Student: The target is the E subunit of bacterial NADH dehydrogenase I: MISELLKKELQARVAHAVTSREAAVDVMKALQRHYGWLTDEAVGEAAELLGLTPLQVEELATFYEMIYRRPVGKRVIHVCDSISCWALGGESLMAHLAAALNIEPGGTTADGLFTLLPCCCLGNCGEAPTLMVGDTLHGRVTLERAGEILATERRQLAAAEG

The starting minibinder is: GRKRTILRRLYIRYHRRLRPIKRFFRRNFGNNPEFREELREILVDFQEQLEDLVDEADDDASEDDIFDEADEIYEDNLLRRLRDLIIKHQF

Here is the predicted structure of the unmutated complex.
């Protein structure tokens, strides 16, 4: 259950949003940040905030790849699977990351830090292959750079845990 | 800025259209290194054409006009080259 402060903040975002689609994505992302993923409780809270049914929220959540309806790691890694990224090394990048993390694509590491997912085009194909970790976009990702990106994220997560 | 946003939208537009073609290529030519290298060249050339189009557009150019010209590049250049690539590697 979200706090009254967070609820008021989200109500204000809904009231000031330019479009209902913008409001829905903003609300779902904020609730996802709060719970770690878009839980059944989060769906109900989003429905109330947006003036929608829970089914309508569910449909929107399923449409957006960056909304997770299941538990995910603290950082979600999205590997772009567009034809450009595939041709320029994206499939090798996916396989390398899966092996390095000791999971299958779609899986979450045993320590709960990373979930590895494909995604459709991220709009950065001039710098293929592309991946996104959390909200950070990385282009021209070699296998060596992928390792460095993961190491950096692990250090940042360790520091935040204190 | 505006030009980077337009370019991002163009990339997304064409990669959505190319999804079935990617699936076909992966299934039929995925283990063919010569095909993959030639495909890479075609895709990089297309990317450069889009980047040049957007970079050369006037700051106040209509987005619709940019997309229309990009559609011509996609239809008349990229798709033709992909078709020729398939024909070359079927035998």
């Amino acid at each position: 259950m979200i706090s009254e402060l967070l609820k008021k903040e989200l109500q204000a975002r809904v009231a000031h949003a330019v479009t209902s689609r913008e409001a829905a994505v903003d609300v779902m992302k904020a609730l996802q940040r709060h719970y770690g993923w878009l839980t059944d409780e989060a769906v109900g809270e989003a429905a109330e905030l947006l003036g929608l049914t829970p089914l309508q929220v569910e449909e929107l959540a399923t449409f957006y790849e960056m909304i997770y309806r299941r538990p995910v790691g603290k950082r979600v890694i999205h590997v772009c699977d567009s034809i450009s990224c595939w041709a320029l090394g994206g499939e090798s990048l996916m396989a390398h990351l899966a092996a390095a993390l000791n999971i299958e694509p779609g899986g979450t590491t045993a320590d709960g830090l990373f979930t590895l997912l494909p995604c459709c085009c991220l709009g950065n194909c001039g710098e293929a292959p592309t991946l996104m970790v959390g909200d950070t976009l990385h282009g021209r990702v070699t296998l060596e750079r992928a390792g460095e990106i993961l190491a950096t994220e692990r250090r940042q997560l360790a520091a935040a845990e204190g | 800025g505006r030009k980077r946003t337009i370019l991002r939208r163009l990339y997304i537009r064409y990669h959505r259209r190319l999804r079935p073609i990617k699936r076909f290529f992966r299934r039929n030519f995925g283990n063919n290194p010569e095909f993959r290298e030639e495909l890479r060249e075609i895709l990089v050339d297309f990317q450069e054409q889009l980047e040049d189009l957007v970079d050369e557009a006037d700051d106040d150019a209509s987005e619709d006009d940019i997309f229309d010209e990009a559609d011509e590049i996609y239809e008349d250049n990229l798709l033709r080259r992909l078709r020729d690539l398939i024909i070359k590697h079927q035998f």

All structures and binding changes here are computed predictions rather than experimental observations.

The first mutant changes the binder's His15 to Asp and Asp55 to Ala. How does it fare?

Tutor: Predicted affinity rises, making this the current lead. His15, in the first helix, touches the target's Ser82, Cys121 and Cys125 and hydrogen-bonds to Ser84. Asp keeps Ser82 and Cys121 but bonds to the target's Ile83 backbone, plausibly because a short carboxylate suits a backbone NH. Position 55, in the second helix, has no steady contact either way. Both mutations carry forward, and neither can take sole credit.

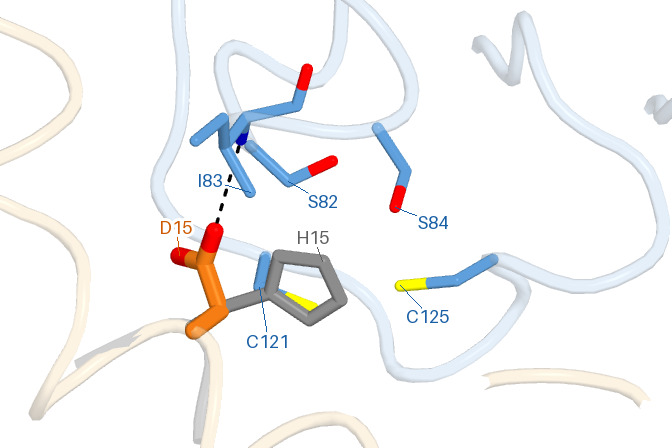
His15 to Asp near the target's Ser82, Ile83, Ser84 and Cys121, with the old side chain gray, the new one orange and target residues blue. Only one of the repeated predictions is pictured each time, with dashes for its possible hydrogen bonds; the description keeps to bonds found in a majority of the models.

Student: What about Tyr11 to Phe, in the first helix?

Tutor: It is predicted to bind more weakly. Tyr11 lies against the target's Gly123 and Cys125, whereas the mutant cannot be placed reliably. Only a hydroxyl is removed, and it has no hydrogen bond to the target in this lead, so the contacts leave the loss unexplained.

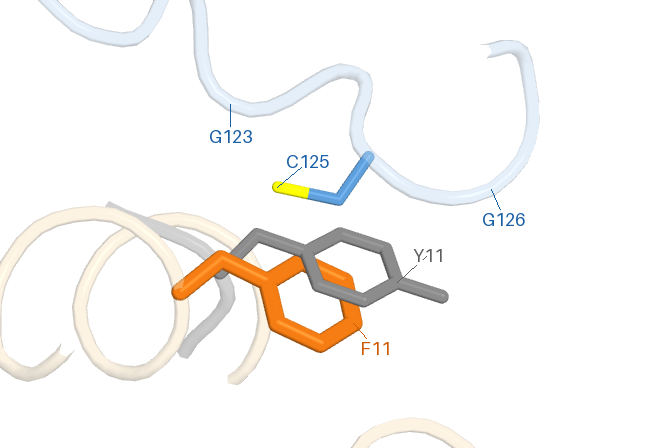
Tyr11 to Phe beside the target's Gly123, Cys125 and Gly126.

Student: And Asp15 to Asn together with Arg40 to Phe?

Tutor: The pair is expected to hurt, and its binding position is uncertain. Asn removes the charge next to the target's Ile83 backbone. Arg40, in the second helix, touches the target's Ala87 and Leu88 and hydrogen-bonds to the Ala87 backbone, which a Phe side chain cannot do. Either change could be responsible.

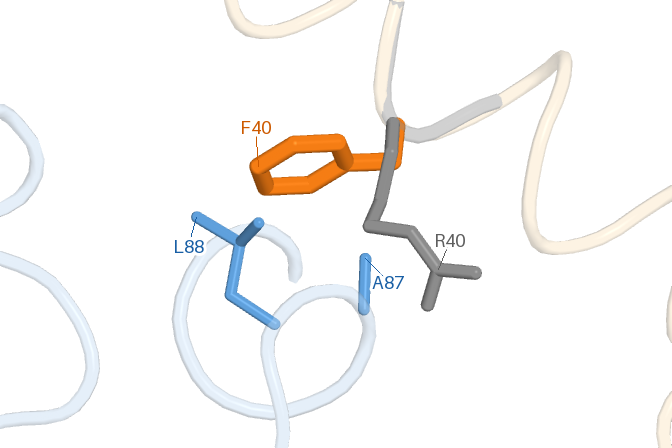
Arg40 to Phe, overlaid on the earlier pose, by the target's Ala87 and Leu88.

Student: How does Tyr11 to Met do?

Tutor: Predicted affinity falls sharply, with no dependable arrangement of the complex. A flat ring can lie broadly over the target's loop at Gly123 and Cys125, and flexible Met probably covers that surface poorly.

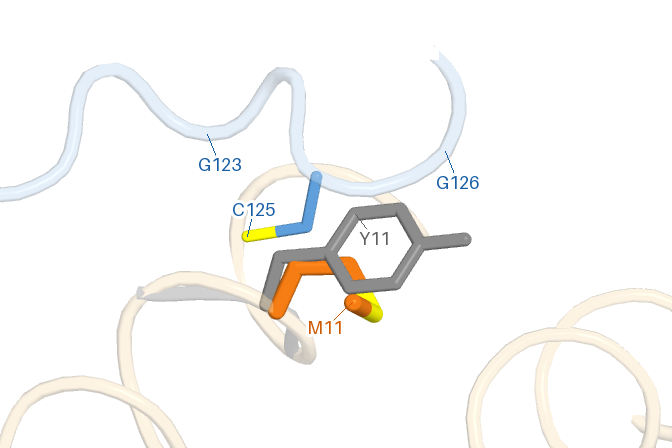
Tyr11 to Met, overlaid on the earlier pose, by the target's Gly123, Cys125 and Gly126.

Student: Suppose we combine Leu18 to Phe and Arg26 to Ala, both in the first helix.

Tutor: That is predicted to be damaging. In the current lead, Leu18 touches the target's Ile83, while Arg26 rests against its Trp86 and forms a salt bridge with its Glu91. Phe might crowd Ile83, or Ala might leave Trp86 uncovered, but the mutant's placement is unclear and the effects cannot be separated.

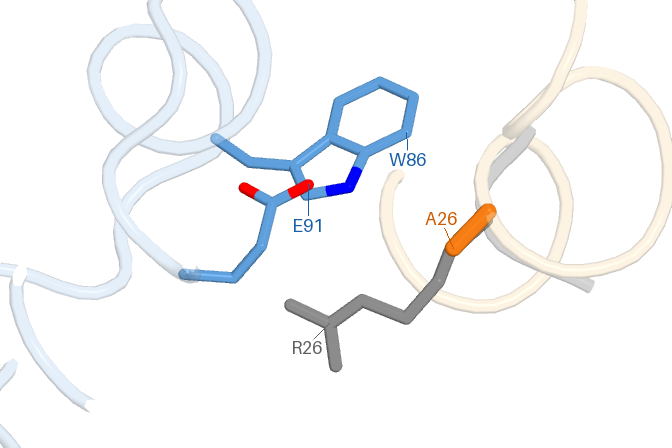
Arg26 to Ala near the target's Trp86 and Glu91.

Student: What does Leu39 to Pro do in the second helix?

Tutor: It is predicted to bind far more weakly, and no convincing complex emerges. Leu39 nestles against the target's Trp86 and Ala87. Pro lacks both Leu's reach and the backbone NH a helix uses, so it probably spoils the contact and distorts the helix.

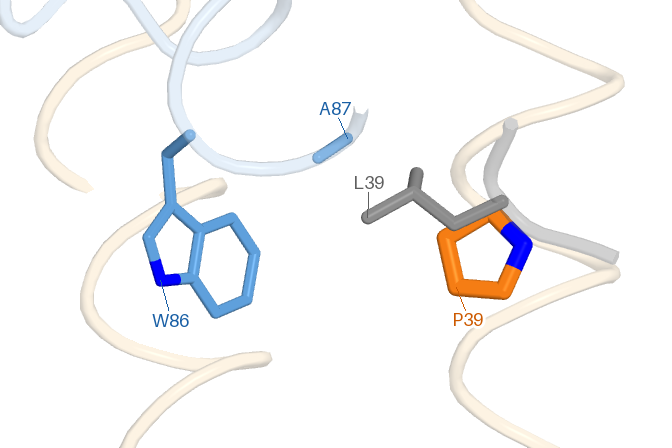
Leu39 to Pro, overlaid on the earlier pose, by the target's Trp86 and Ala87.

Student: And Leu39 to Glu with Arg40 to Leu?

Tutor: Predicted affinity drops steeply, leaving the binder without a trustworthy position. Glu would bring charge to the nonpolar patch at the target's Trp86 and Ala87, while Leu cannot reproduce Arg40's bond to the Ala87 backbone. Both are plausible costs.

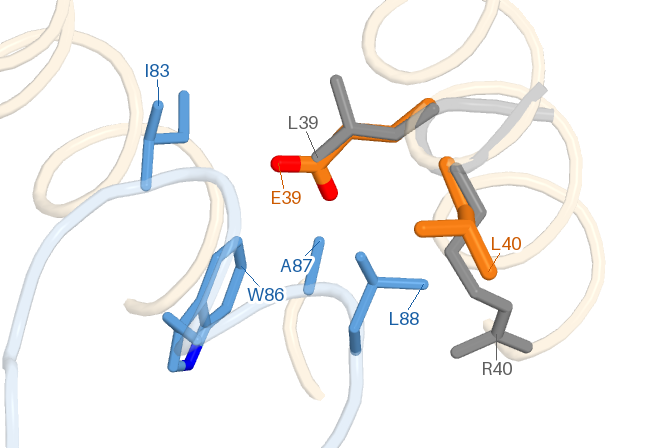
Leu39 to Glu and Arg40 to Leu, overlaid on the earlier pose, by the target's Ile83, Trp86, Ala87 and Leu88.

Student: What happens with Arg26 to Glu?

Tutor: It is predicted to be tolerated, with no real gain, so the current lead stays. The salt bridge with the target's Glu91 disappears, but Glu still touches Trp86, and the binder's Ile12 picks up the target's Cys121. The bridge appears dispensable, perhaps because water competes for exposed charges.

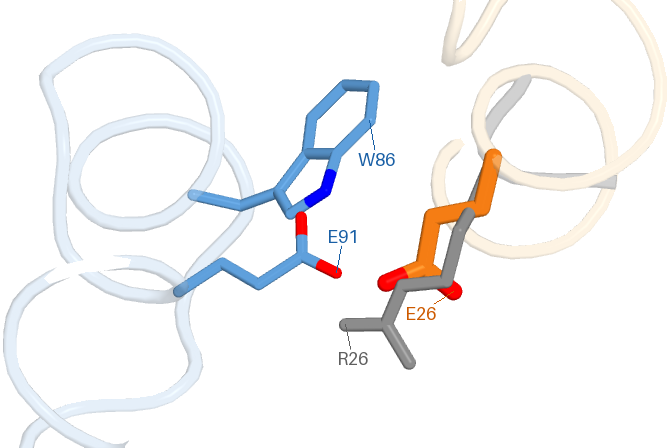
Arg26 to Glu near the target's Trp86 and Glu91.

Student: How about Leu43 to Met, in the second helix?

Tutor: This is expected to hurt. Leu43 meets the target's Ile83, and with Met the docking becomes uncertain. Both are hydrophobic, so Leu's compact, branched shape may be what suits this spot.

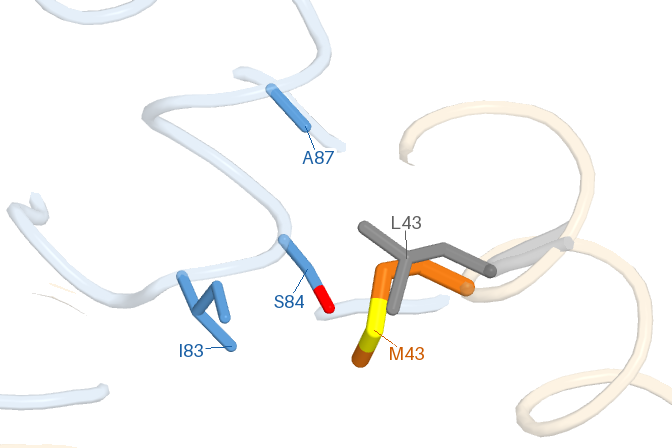
Leu43 to Met near the target's Ile83, Ser84 and Ala87.

Student: And Arg36 to Met, earlier in that helix?

Tutor: Predicted affinity rises substantially, and this mutant becomes the current lead. Arg36 touches the target's Trp86 and hydrogen-bonds to its backbone. Met gives up that bond but contacts both Trp86 and Ala87. It probably extends the nonpolar patch beside the binder's Leu39 without the cost of stripping water from a charged group.

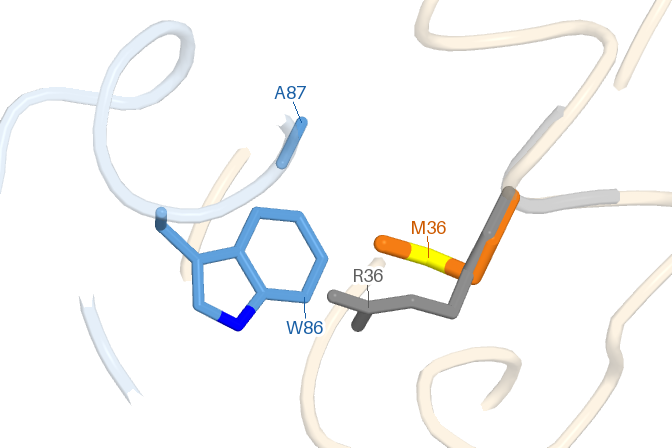
Arg36 to Met beside the target's Trp86 and Ala87.

Student: What does Leu43 to Glu give?

Tutor: It is predicted to be severely damaging, with no credible binding geometry. A carboxylate would replace the hydrocarbon facing the target's Ile83, which offers nothing to balance the charge. Together with the Met result, this suggests that polarity and shape both matter.

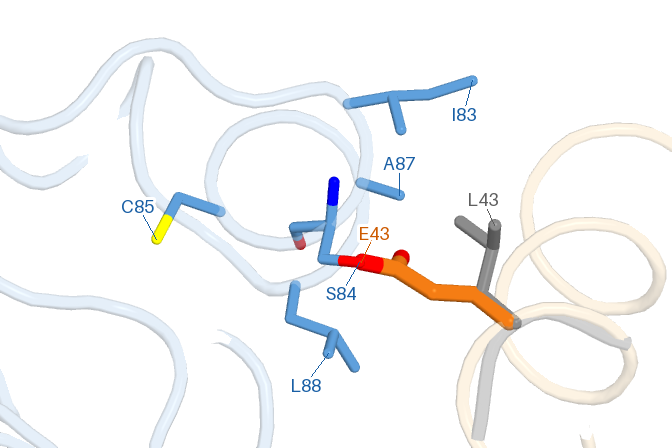
Leu43 to Glu, overlaid on the earlier pose, near the target's Ile83, Ser84, Ala87 and Leu88.

Student: And Gln47 to Asn, further along the second helix?

Tutor: The mutant is predicted to bind more tightly and takes over as the current lead. Asn keeps Gln's hydrogen bond to the target's Ser84 and its contact with Cys125, but loses the bond to the Cys125 backbone. Meanwhile, the binder's Tyr11 gains contact with the target's Asn124 and a hydrogen bond to the Gly126 backbone. The shorter amide may let that loop settle closer to the first helix.

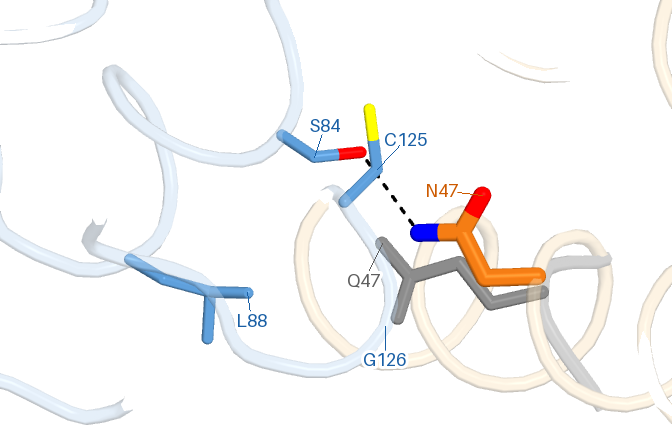
Gln47 to Asn near the target's Ser84, Cys125 and Gly126.

Student: How does Tyr11 to Leu fare now?

Tutor: Predicted affinity falls. Leu still reaches the target's Gly123 and Cys125 but loses Asn124 and the bond to Gly126. A new contact between the binder's Arg26 and the target's Glu91 does not compensate. As with Met, the missing ring is the likely problem.

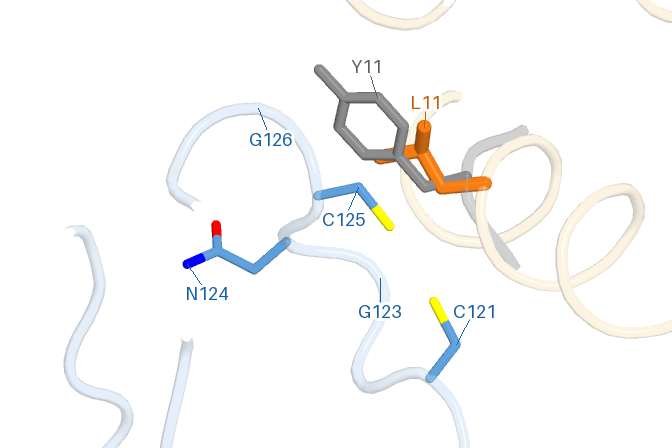
Tyr11 to Leu by the target's Gly123, Asn124, Cys125 and Gly126.

Student: What about Arg8 to Lys, in the first helix?

Tutor: Predicted binding is essentially unchanged, and we keep Arg. Both long, positive side chains touch the target's Gly123, so Arg's guanidinium group seems to add nothing special.

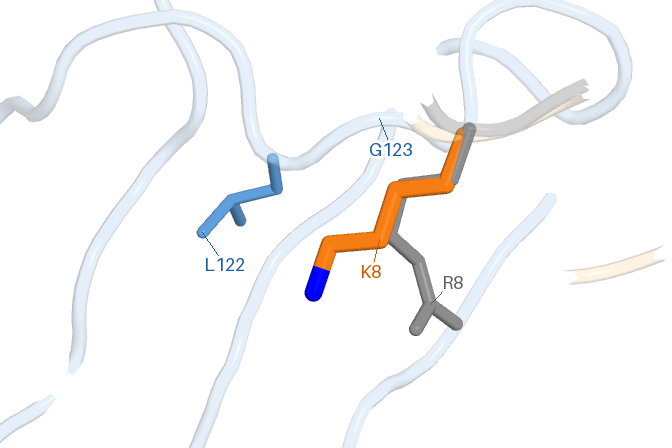
Arg8 to Lys near the target's Leu122 and Gly123.

Student: And Asn47 to Glu?

Tutor: It is expected to hurt badly, and the complex is no longer well defined. Asn hydrogen-bonds to the target's Ser84 and touches Cys125. Gln is as long as Glu and makes those contacts too, so the likelier problem is the negative charge or the loss of the amide's hydrogen-bond donor.

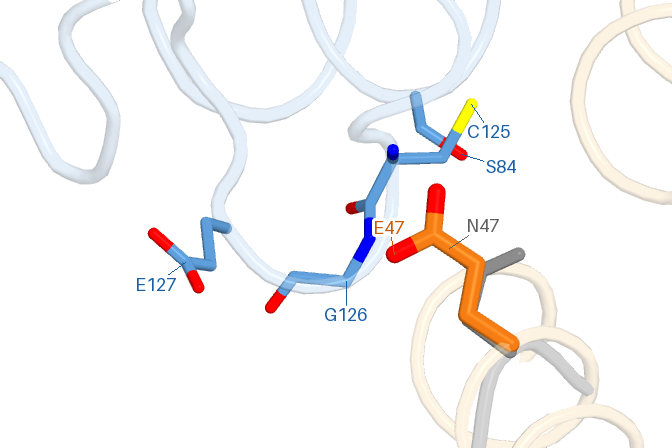
Asn47 to Glu, overlaid on the earlier pose, near the target's Ser84, Cys125, Gly126 and Glu127.

Student: What comes of Leu39 to Trp?

Tutor: The mutant is predicted to bind much more weakly. Trp touches the target's Ile83 instead of Trp86 and Ala87. Its neighbors suffer too: the binder's Phe25 loses Ile83, and Met36 loses Ala87. The large ring probably pushes apart a cluster that Leu fits neatly.

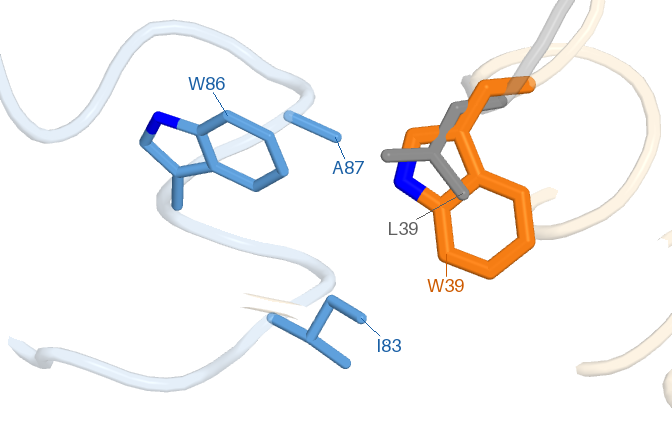
Leu39 to Trp among the target's Ile83, Trp86 and Ala87.

Student: What if Tyr11 to Phe is made in the current lead?

Tutor: This time it is predicted to be tolerated, though no better, so Tyr stays. Phe keeps the contacts with the target's Gly123, Asn124 and Cys125, losing only the bond to Gly126. Here the ring apparently matters more than the hydroxyl. The same mutation is unfavorable before Met36 and Asn47 arrive, so those may steady the interface enough to absorb it.

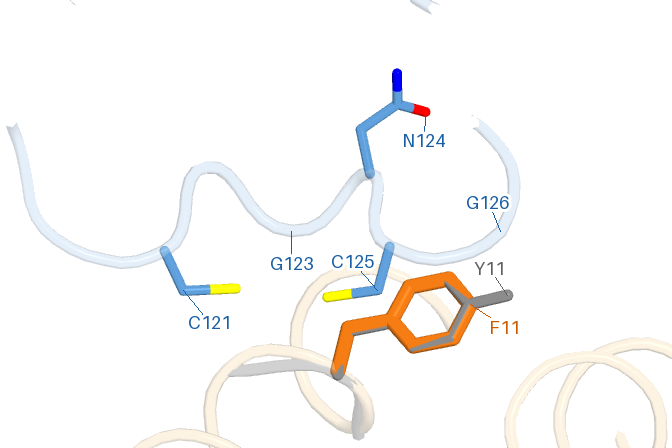
Tyr11 to Phe by the target's Gly123, Asn124, Cys125 and Gly126.

Student: Which design is best overall?

Tutor: The current lead, carrying His15 to Asp, Arg36 to Met, Gln47 to Asn and Asp55 to Ala. It is predicted to bind far more tightly than the starting design, with a confidently modelled interface.

Its sequence is: GRKRTILRRLYIRYDRRLRPIKRFFRRNFGNNPEFMEELREILVDFNEQLEDLVAEADDDASEDDIFDEADEIYEDNLLRRLRDLIIKHQF

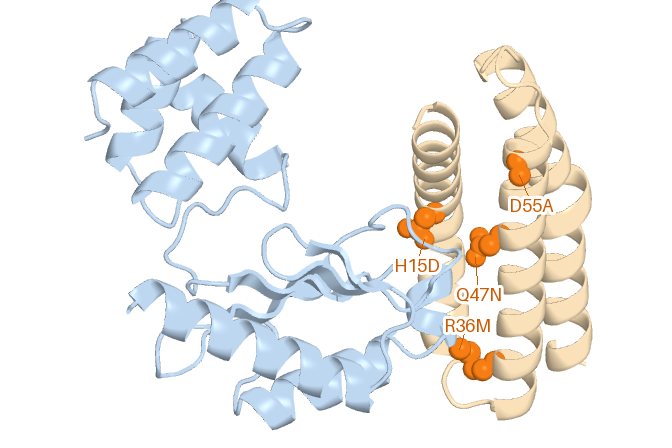
The whole final complex, with the target pale blue, the binder pale orange and side chains that differ from the start as orange spheres.

Student: So what does this target want from a binder?

Tutor: The predictions favor well-fitted nonpolar side chains around the target's Ile83, Trp86 and Ala87: Met at binder position 36 and Leu at 39 and 43, alongside Leu18 and Phe25. Over the target's loop from Gly123 to Gly126, they favor an aromatic ring at binder position 11, with Tyr the safer choice.

Short polar side chains suit the area around the target's Ser82 to Ser84: Asn at binder position 47, and probably Asp at 15. The binder's Arg40 is worth retaining, although it is only ever changed alongside another residue. Binder positions 8 and 26 are more forgiving, accepting Lys and Glu respectively.

The predictions argue against Pro or a bulky Trp at binder position 39, Met at 43, Leu or Met at 11, and negative charge at 43, 47 and probably 39. They also suggest that a good fit can be worth more than an extra hydrogen bond, since Met36 and Asn47 each give one up while predicted affinity rises.